# Fitting a helical minibinder to ribosomal protein bL21

A surface built from β-strands and loops poses a mixed chemical problem: its nonpolar side chains offer something to bury, while its polar groups need new partners when they lose contact with water. The target here, large ribosomal subunit protein bL21 from Planctomycetota, presented such a surface to an 87-residue minibinder. All structures were computed, and every verdict on binding came from a predicted score for the interface, not a measurement.

Target sequence: MYAIFEDSGSQLKAEVGAVLTVDLRALPTGAKTVTFDRVLMVGGESGLKIGTPYVSGAVVTADVLEAEFKDRKVEMIKYKRRKGSRTKQGHRQRYMKVKVSAIQG

Starting binder: GLYEIYVALRRVRSSRGQMRILAGIAEDLENGRFSLDEKRRLRRIVSRFRRRMLREGNPELERNKMVVEALLEEILRFIRRAEAAMQ

Co-folded model of the target and the binder:
């Protein structure tokens, strides 16, 4: 069973055990899990559900691995680099790493 | 029928429209609405559509591209299983 969910305008595929990089969000101190309810699709052997735009009642639950993770922009920036000092300005995008623990769909 | 599906897939210009057509195909497959011959023809129609999508890179289709690809994979997987069971 898998789900495709929306995170900040991007689509991510979730399967139990998958490690995902998602947008940074505020967490209570000591929070261990996050949930994602903007689920666009649920698929696999259990059946198929398509959202309009979201599948009602579908939730992806994930364990927080790293609550704040600085992106290593080197590979993307090298490909997109226009030149110059802008890449030196410390525009480090911060992300969260999570491991999918459950899919309700 | 299959002709209507073929025409619909050729005409559709939005990812939401693609999702609707493909979801309908998947539902009909799960409900046994196609004969084996129809499944073989449907596989060719859907495969042609998938190749066109990969080739063209339409900006309006990039939204929900992951959902559309997943639907195509589910449809083709179902048909391949049905064909293998008849061998």
């Amino acid at each position: 069973m898998y789900a495709i969910f929306e995170d900040s305008g991007s689509q991510l595929k979730a399967e139990v055990g998958a490690v995902l990089t998602v947008d940074l969000r505020a967490l209570p101190t000591g929070a261990k899990t996050v949930t994602f309810d903007r689920v666009l699709m649920v698929g696999g052997e259990s059946g198929l559900k398509i959202g309009t735009p979201y599948v009602s009642g579908a939730v992806v639950t994930a364990d927080v691995l790293e609550a704040e993770f600085k992106d290593r922009k080197v590979e993307m920036i090298k490909y997109k680099r226009r030149k110059g000092s802008r890449t030196k300005q410390g525009h480090r995008q911060r992300y969260m790493k999570v491991k999918v623990s459950a899919i309700q769909g | 029928g299959l002709y209507e599906i073929y025409v619909a897939l050729r005409r559709v210009r939005s990812s939401r429209g693609q999702m609707r057509i493909l979801a309908g195909i998947a539902e009909d497959l799960e409900n046994g609405r196609f004969s084996l011959d129809e499944k073989r023809r449907l596989r060719r129609i859907v495969s042609r559509f998938r190749r066109r999508m990969l080739r063209e890179g339409n900006p309006e289709l990039e939204r929900n591209k992951m959902v559309v690809e997943a639907l195509l994979e589910e449809i083709l997987r179902f048909i391949r299983r049905a064909e293998a069971a008849m061998q």

The binder initially made contact through helix 4. Its M66, V67, A70 and L71 covered a patch that included target I4, L40, M41 and I50, while its N64, E74 and R81 made polar contacts. Each variant was compared with the parent sequence, meaning the best design up to that point.

## N64H

Binder N64, in helix 4, formed a hydrogen bond with target Q11. The histidine variant scored above the starting design and became the parent sequence. H64 gave up that bond and rested against target L40, so the ring may have offered useful packing surface in this pose.

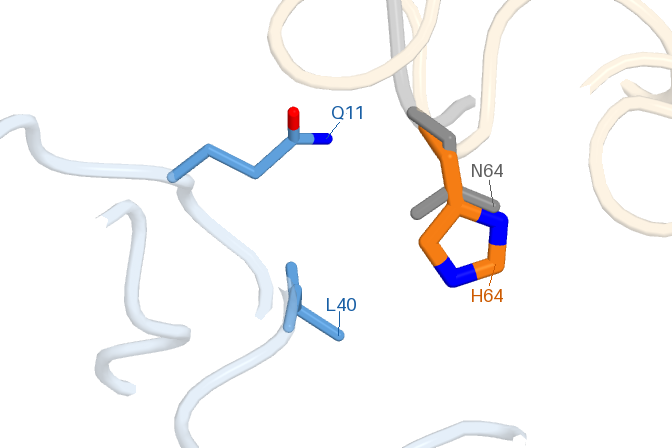
N64H beside target Q11 and L40, with the old side chain gray, the new one orange and target residues blue. Dashes in these pictures mark polar contacts in a single prediction; the discussion ignores those that don't recur across predictions.

## R81E

Binder R81, in helix 4, had originally formed a salt bridge with target E45, but had no lasting partner in the new parent sequence. Reversing its charge left the score about level, and arginine was kept. E81 also found no partner, which probably explains the indifference to charge.

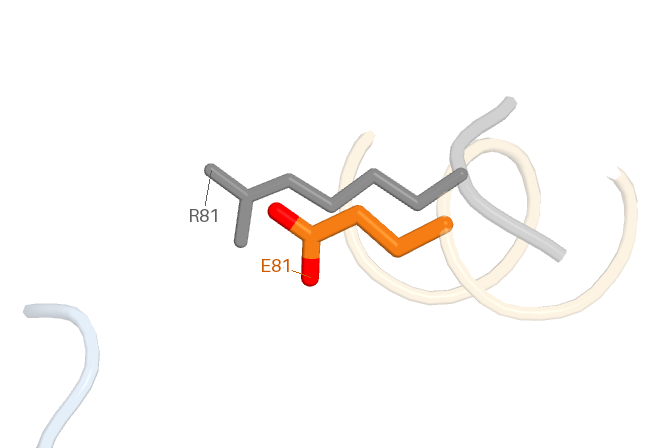
R81E, with no target residue near enough to draw.

## R50H

Binder R50 lay in helix 3 and made no consistent contact with the target. Histidine here was far superior by the score, and it joined N64H in the parent sequence.

H50 did not engage the target either, but the interface shifted elsewhere. In helix 2, binder M19 gained packing against target L40 and P53, and binder L22 against target I50. In helix 4, V67 lost its contacts with target I4 and Q11, and L71 left target M41. The substitution may have favored a pose that made more use of helix 2, although the contacts do not show how.

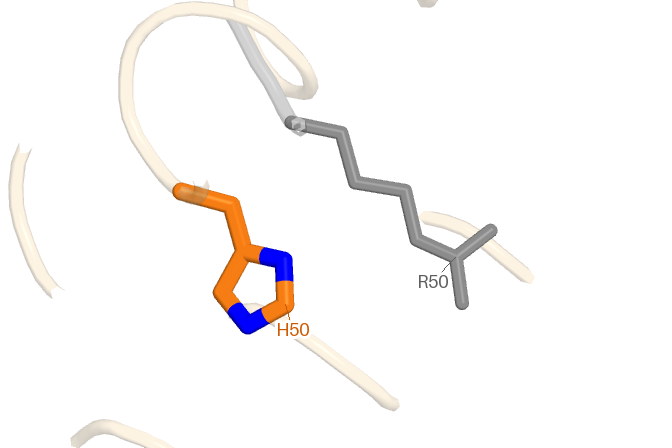
R50H, with no target residue within drawing range.

## R77Y

Binder R77, in helix 4, donated a hydrogen bond to the backbone of target G44. Tyrosine was predicted to be tolerated, but offered no gain and was not adopted. Y77 had no stable target contact, suggesting that the arginine's bond was dispensable.

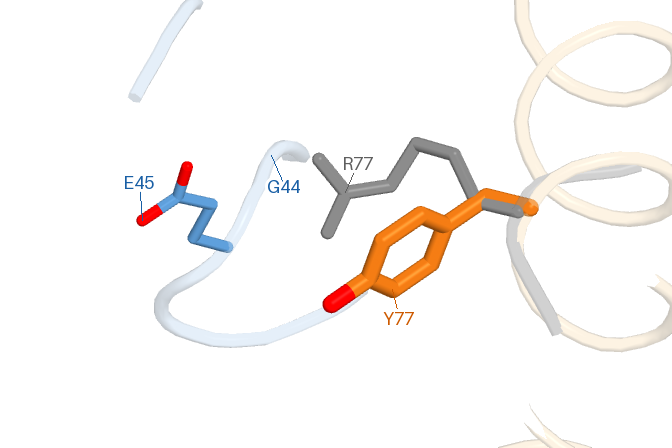
R77Y near target G44 and E45.

## E30S

In helix 2, binder E30 lay against target G47 and L48 and hydrogen-bonded to the L48 backbone. Serine scored on a par with glutamate, which stayed. S30 retained the backbone bond, and a new contact between binder L29 and target L48 may have offset the lost packing.

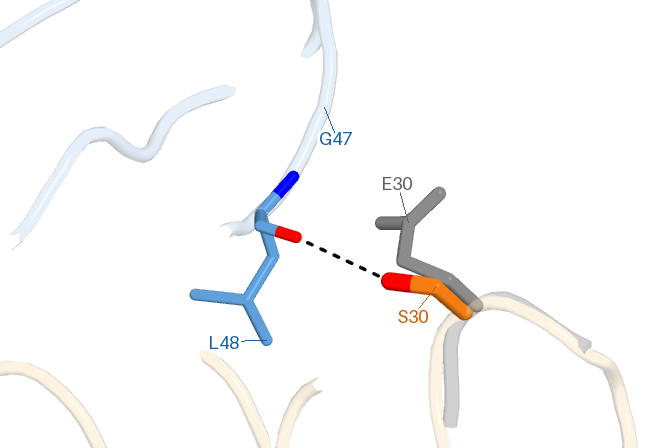
E30S beside target G47 and L48.

## E74Q

Binder E74, in helix 4, hydrogen-bonded to target Y2 and the G44 backbone, and also touched Y2 and L48 through packing. The glutamine variant was inferior by the score and was discarded. Q74 kept only the L48 contact. Glutamine is similar in size but replaces a charged carboxylate with a neutral amide, so the site probably favored two strong hydrogen-bond acceptors.

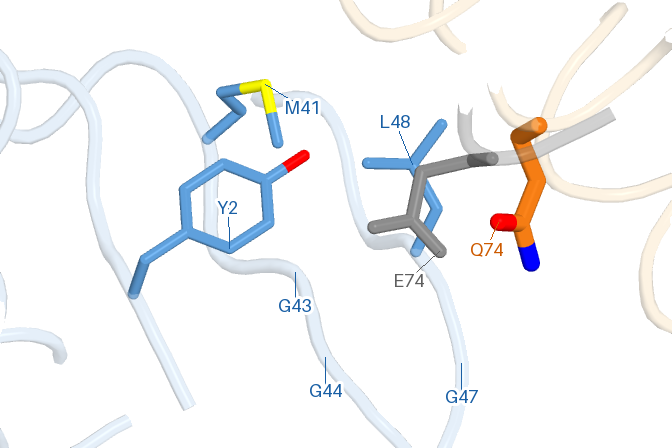
E74Q among target Y2, M41, G44 and L48.

## A70M

Binder A70, in helix 4, sat against target Y2 and M41. Methionine made little difference to the score and was not retained. It preserved both contacts and also reached target I4. There was evidently room, though the cost of ordering a flexible side chain may have cancelled the extra burial.

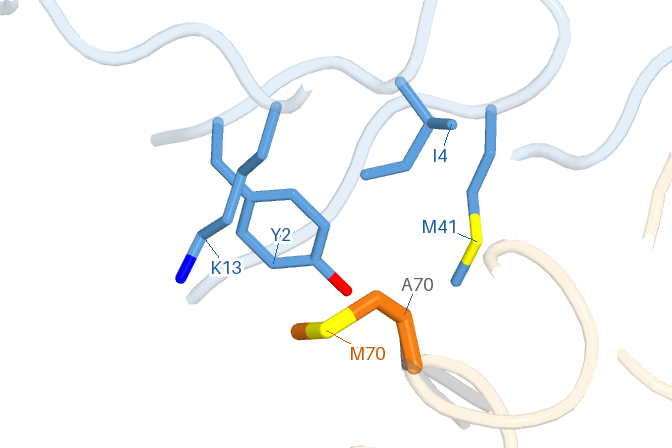
A70M with target Y2, I4, K13 and M41.

## H64N

By this stage binder H64 only grazed target Q11. Restoring the original asparagine scored about the same, so histidine remained. N64 recovered its hydrogen bond to Q11, while the backbone-mediated bonds from binder E62 and K65 to that residue disappeared. Histidine's earlier advantage apparently depended on context and had faded once R50H was present.

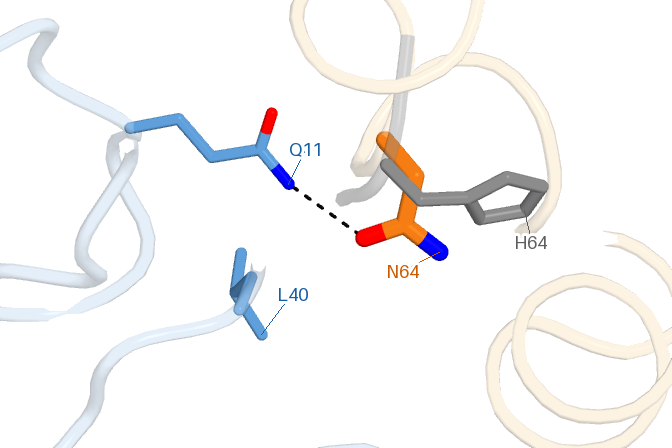
H64N beside target Q11 and L40.

## M66L

Binder M66, in helix 4, stretched across target I4, Q11, L12 and K13 and shared a backbone hydrogen bond with Q11. Leucine was predicted to be neutral and was not carried forward. L66 lost L12 and K13 but kept the rest, suggesting that those two contacts contributed little.

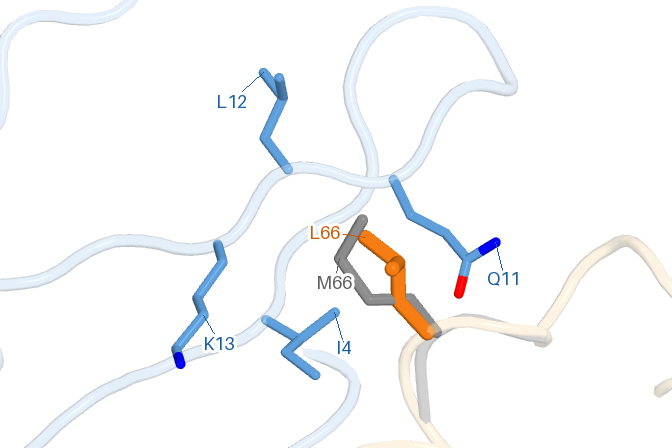
M66L against target I4, Q11, L12 and K13.

## E74L

This substitution put a hydrocarbon in place of the binder carboxylate that linked target Y2 and G44. The variant scored far below the parent sequence and was dropped. L74 touched target G47 and L48 but could form neither hydrogen bond, and binder L22 and A26 lost their packing as well. Together with E74Q, this suggested that glutamate's polar bonds helped seat the binder.

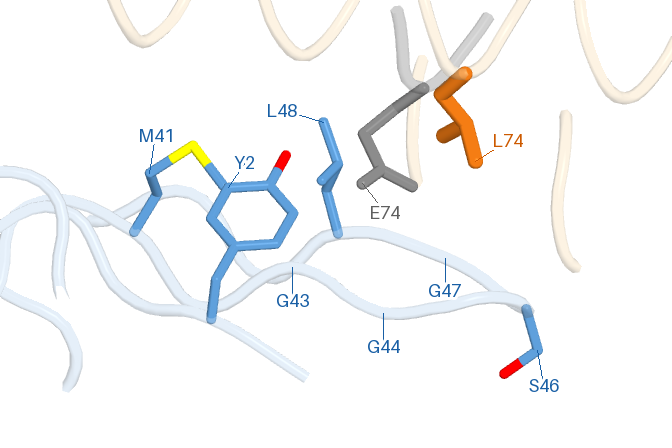
E74L among target Y2, G44, G47 and L48.

## A26M

The methyl group of binder A26, in helix 2, nestled against target L48 and I50. Methionine was predicted to be severely damaging, so alanine stayed. M26 touched the same pair, and only the packing of binder E30 against target G47 was lost. That small change hardly explains the penalty, though crowding in a tight space is plausible.

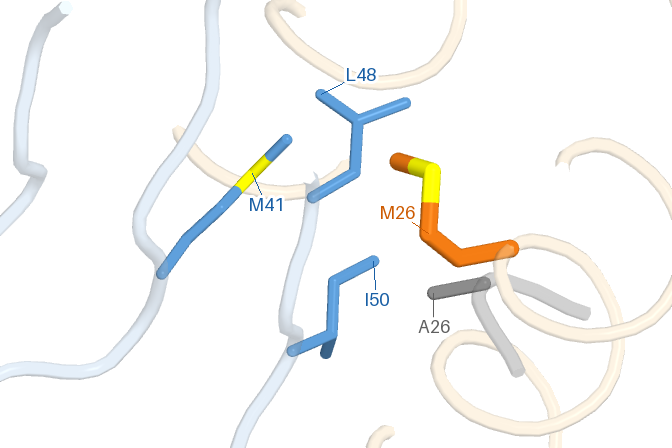
A26M facing target M41, L48 and I50.

## L22W

One turn earlier in helix 2, binder L22 leaned on target I50. Tryptophan scored level with leucine and was not adopted. W22 still met I50, while some contacts elsewhere were exchanged: binder M19 left target I50, for example, and binder F78 reached target L48. This position seemed able to accommodate bulk.

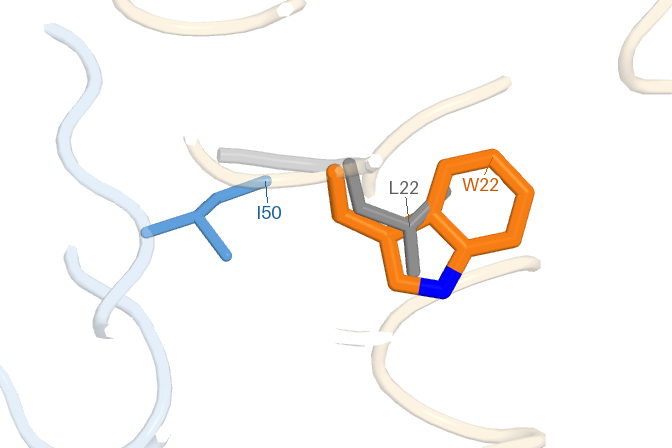
L22W next to target I50.

## R77Q

Glutamine replaced binder R77, which had bonded to the target G44 backbone. The score was essentially unchanged, and arginine remained. Like tyrosine, Q77 made no persistent contact, strengthening the inference that this bond added little.

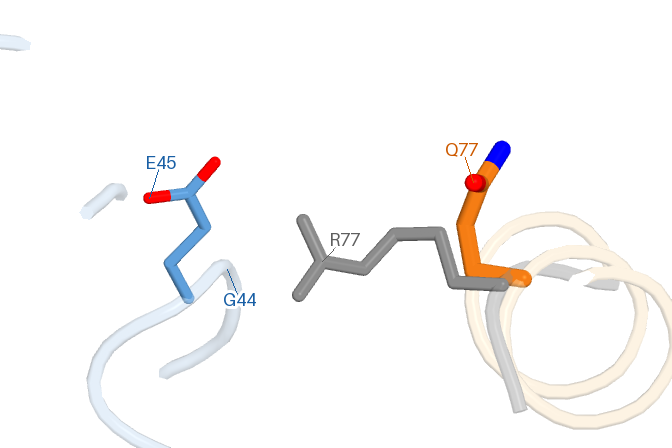
R77Q near target G44 and E45.

## R63K

Binder R63, in helix 4, was linked to target Q11 by a backbone hydrogen bond. Lysine was predicted to be tolerated without benefit, leaving the parent sequence as it was. K63 preserved both the bond and the positive charge, which likely made the two residues interchangeable.

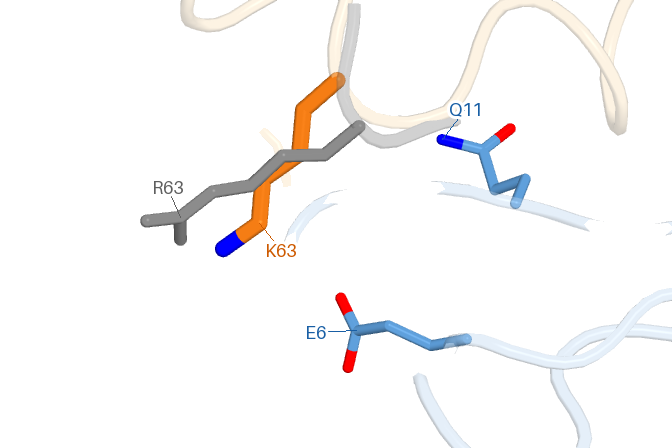
R63K with target E6 and Q11.

## A26L

Branched leucine replaced binder A26, the small residue tucked against target L48 and I50. This variant was far inferior by the score and was set aside. L26 touched only L48, and binder M19 lost target L40, I50 and P53, although helix 4 gained some packing. With methionine also heavily penalized, the likeliest reading was that bulk here prevented helix 2 from settling comfortably against the target.

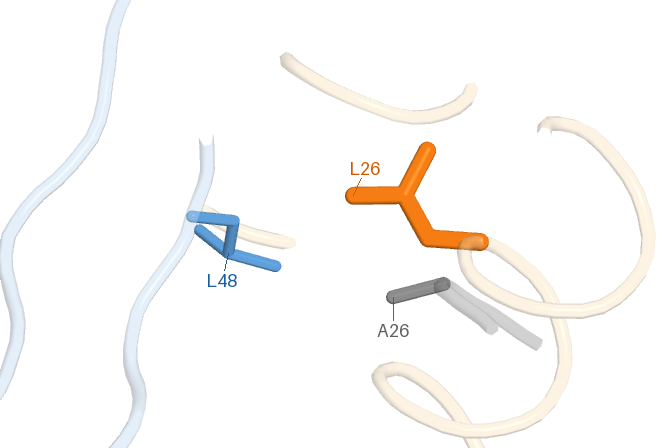
A26L near target L48, with the old binder superimposed on the new pose.

## L71M

Binder L71, in helix 4, contacted target I50. The methionine variant scored below the parent sequence and was not kept. M71 reached target M41 as well as I50, but binder M19 lost target I50 and P53, and binder R20 lost target T52. The local gain may have come at the expense of the fit of helix 2.

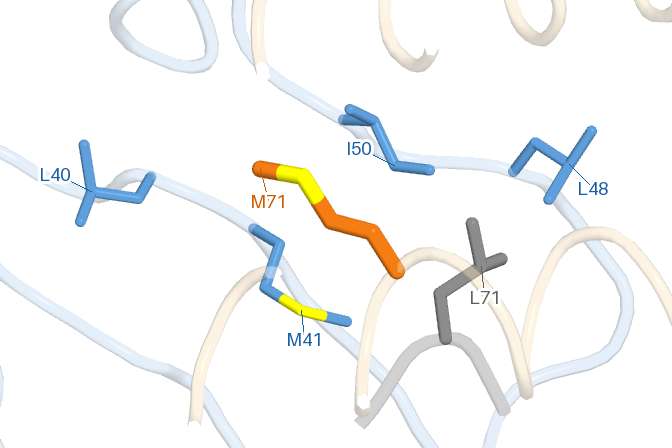
L71M among target L40, M41, L48 and I50.

## The resulting design

The best design overall was N64H+R50H. It scored far above the starting binder, and its interface was predicted with confidence.

Final binder: GLYEIYVALRRVRSSRGQMRILAGIAEDLENGRFSLDEKRRLRRIVSRFHRRMLREGNPELERHKMVVEALLEEILRFIRRAEAAMQ

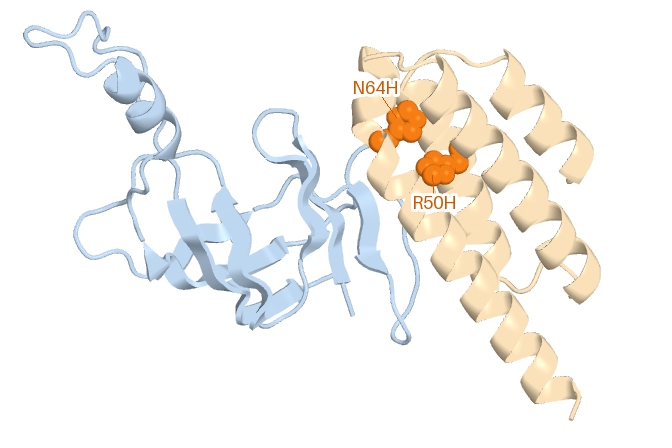
The final complex, with the target pale blue, the binder pale orange and the side chains of N64H+R50H as orange spheres.

## What this target wants from a binder

The predictions favored two helices sharing the target's nonpolar surface. In helix 2, binder M19, L22, A23 and A26 gathered around target I50. In helix 4, binder M66, V67, A70 and L71 covered target Y2, I4, L40, M41 and I50. The largest predicted gain came from H50, outside the interface, and coincided with greater involvement of helix 2.

The clearest preferences were for a small alanine at binder position 26 and a glutamate at 74, where it could accept hydrogen bonds from target Y2 and the G44 backbone. Leucine was favored over methionine at 71. Positions 22 and 70 accepted larger nonpolar residues, and 66 accepted leucine, all without gain. The substitutions tried at 30, 63, 77 and 81 mattered little, as did the reversion at 64 once H50 was present.

By these predictions, a design should avoid bulk at 26 and loss of the carboxylate at 74, along with extra local packing that comes at the cost of helix 2's contacts.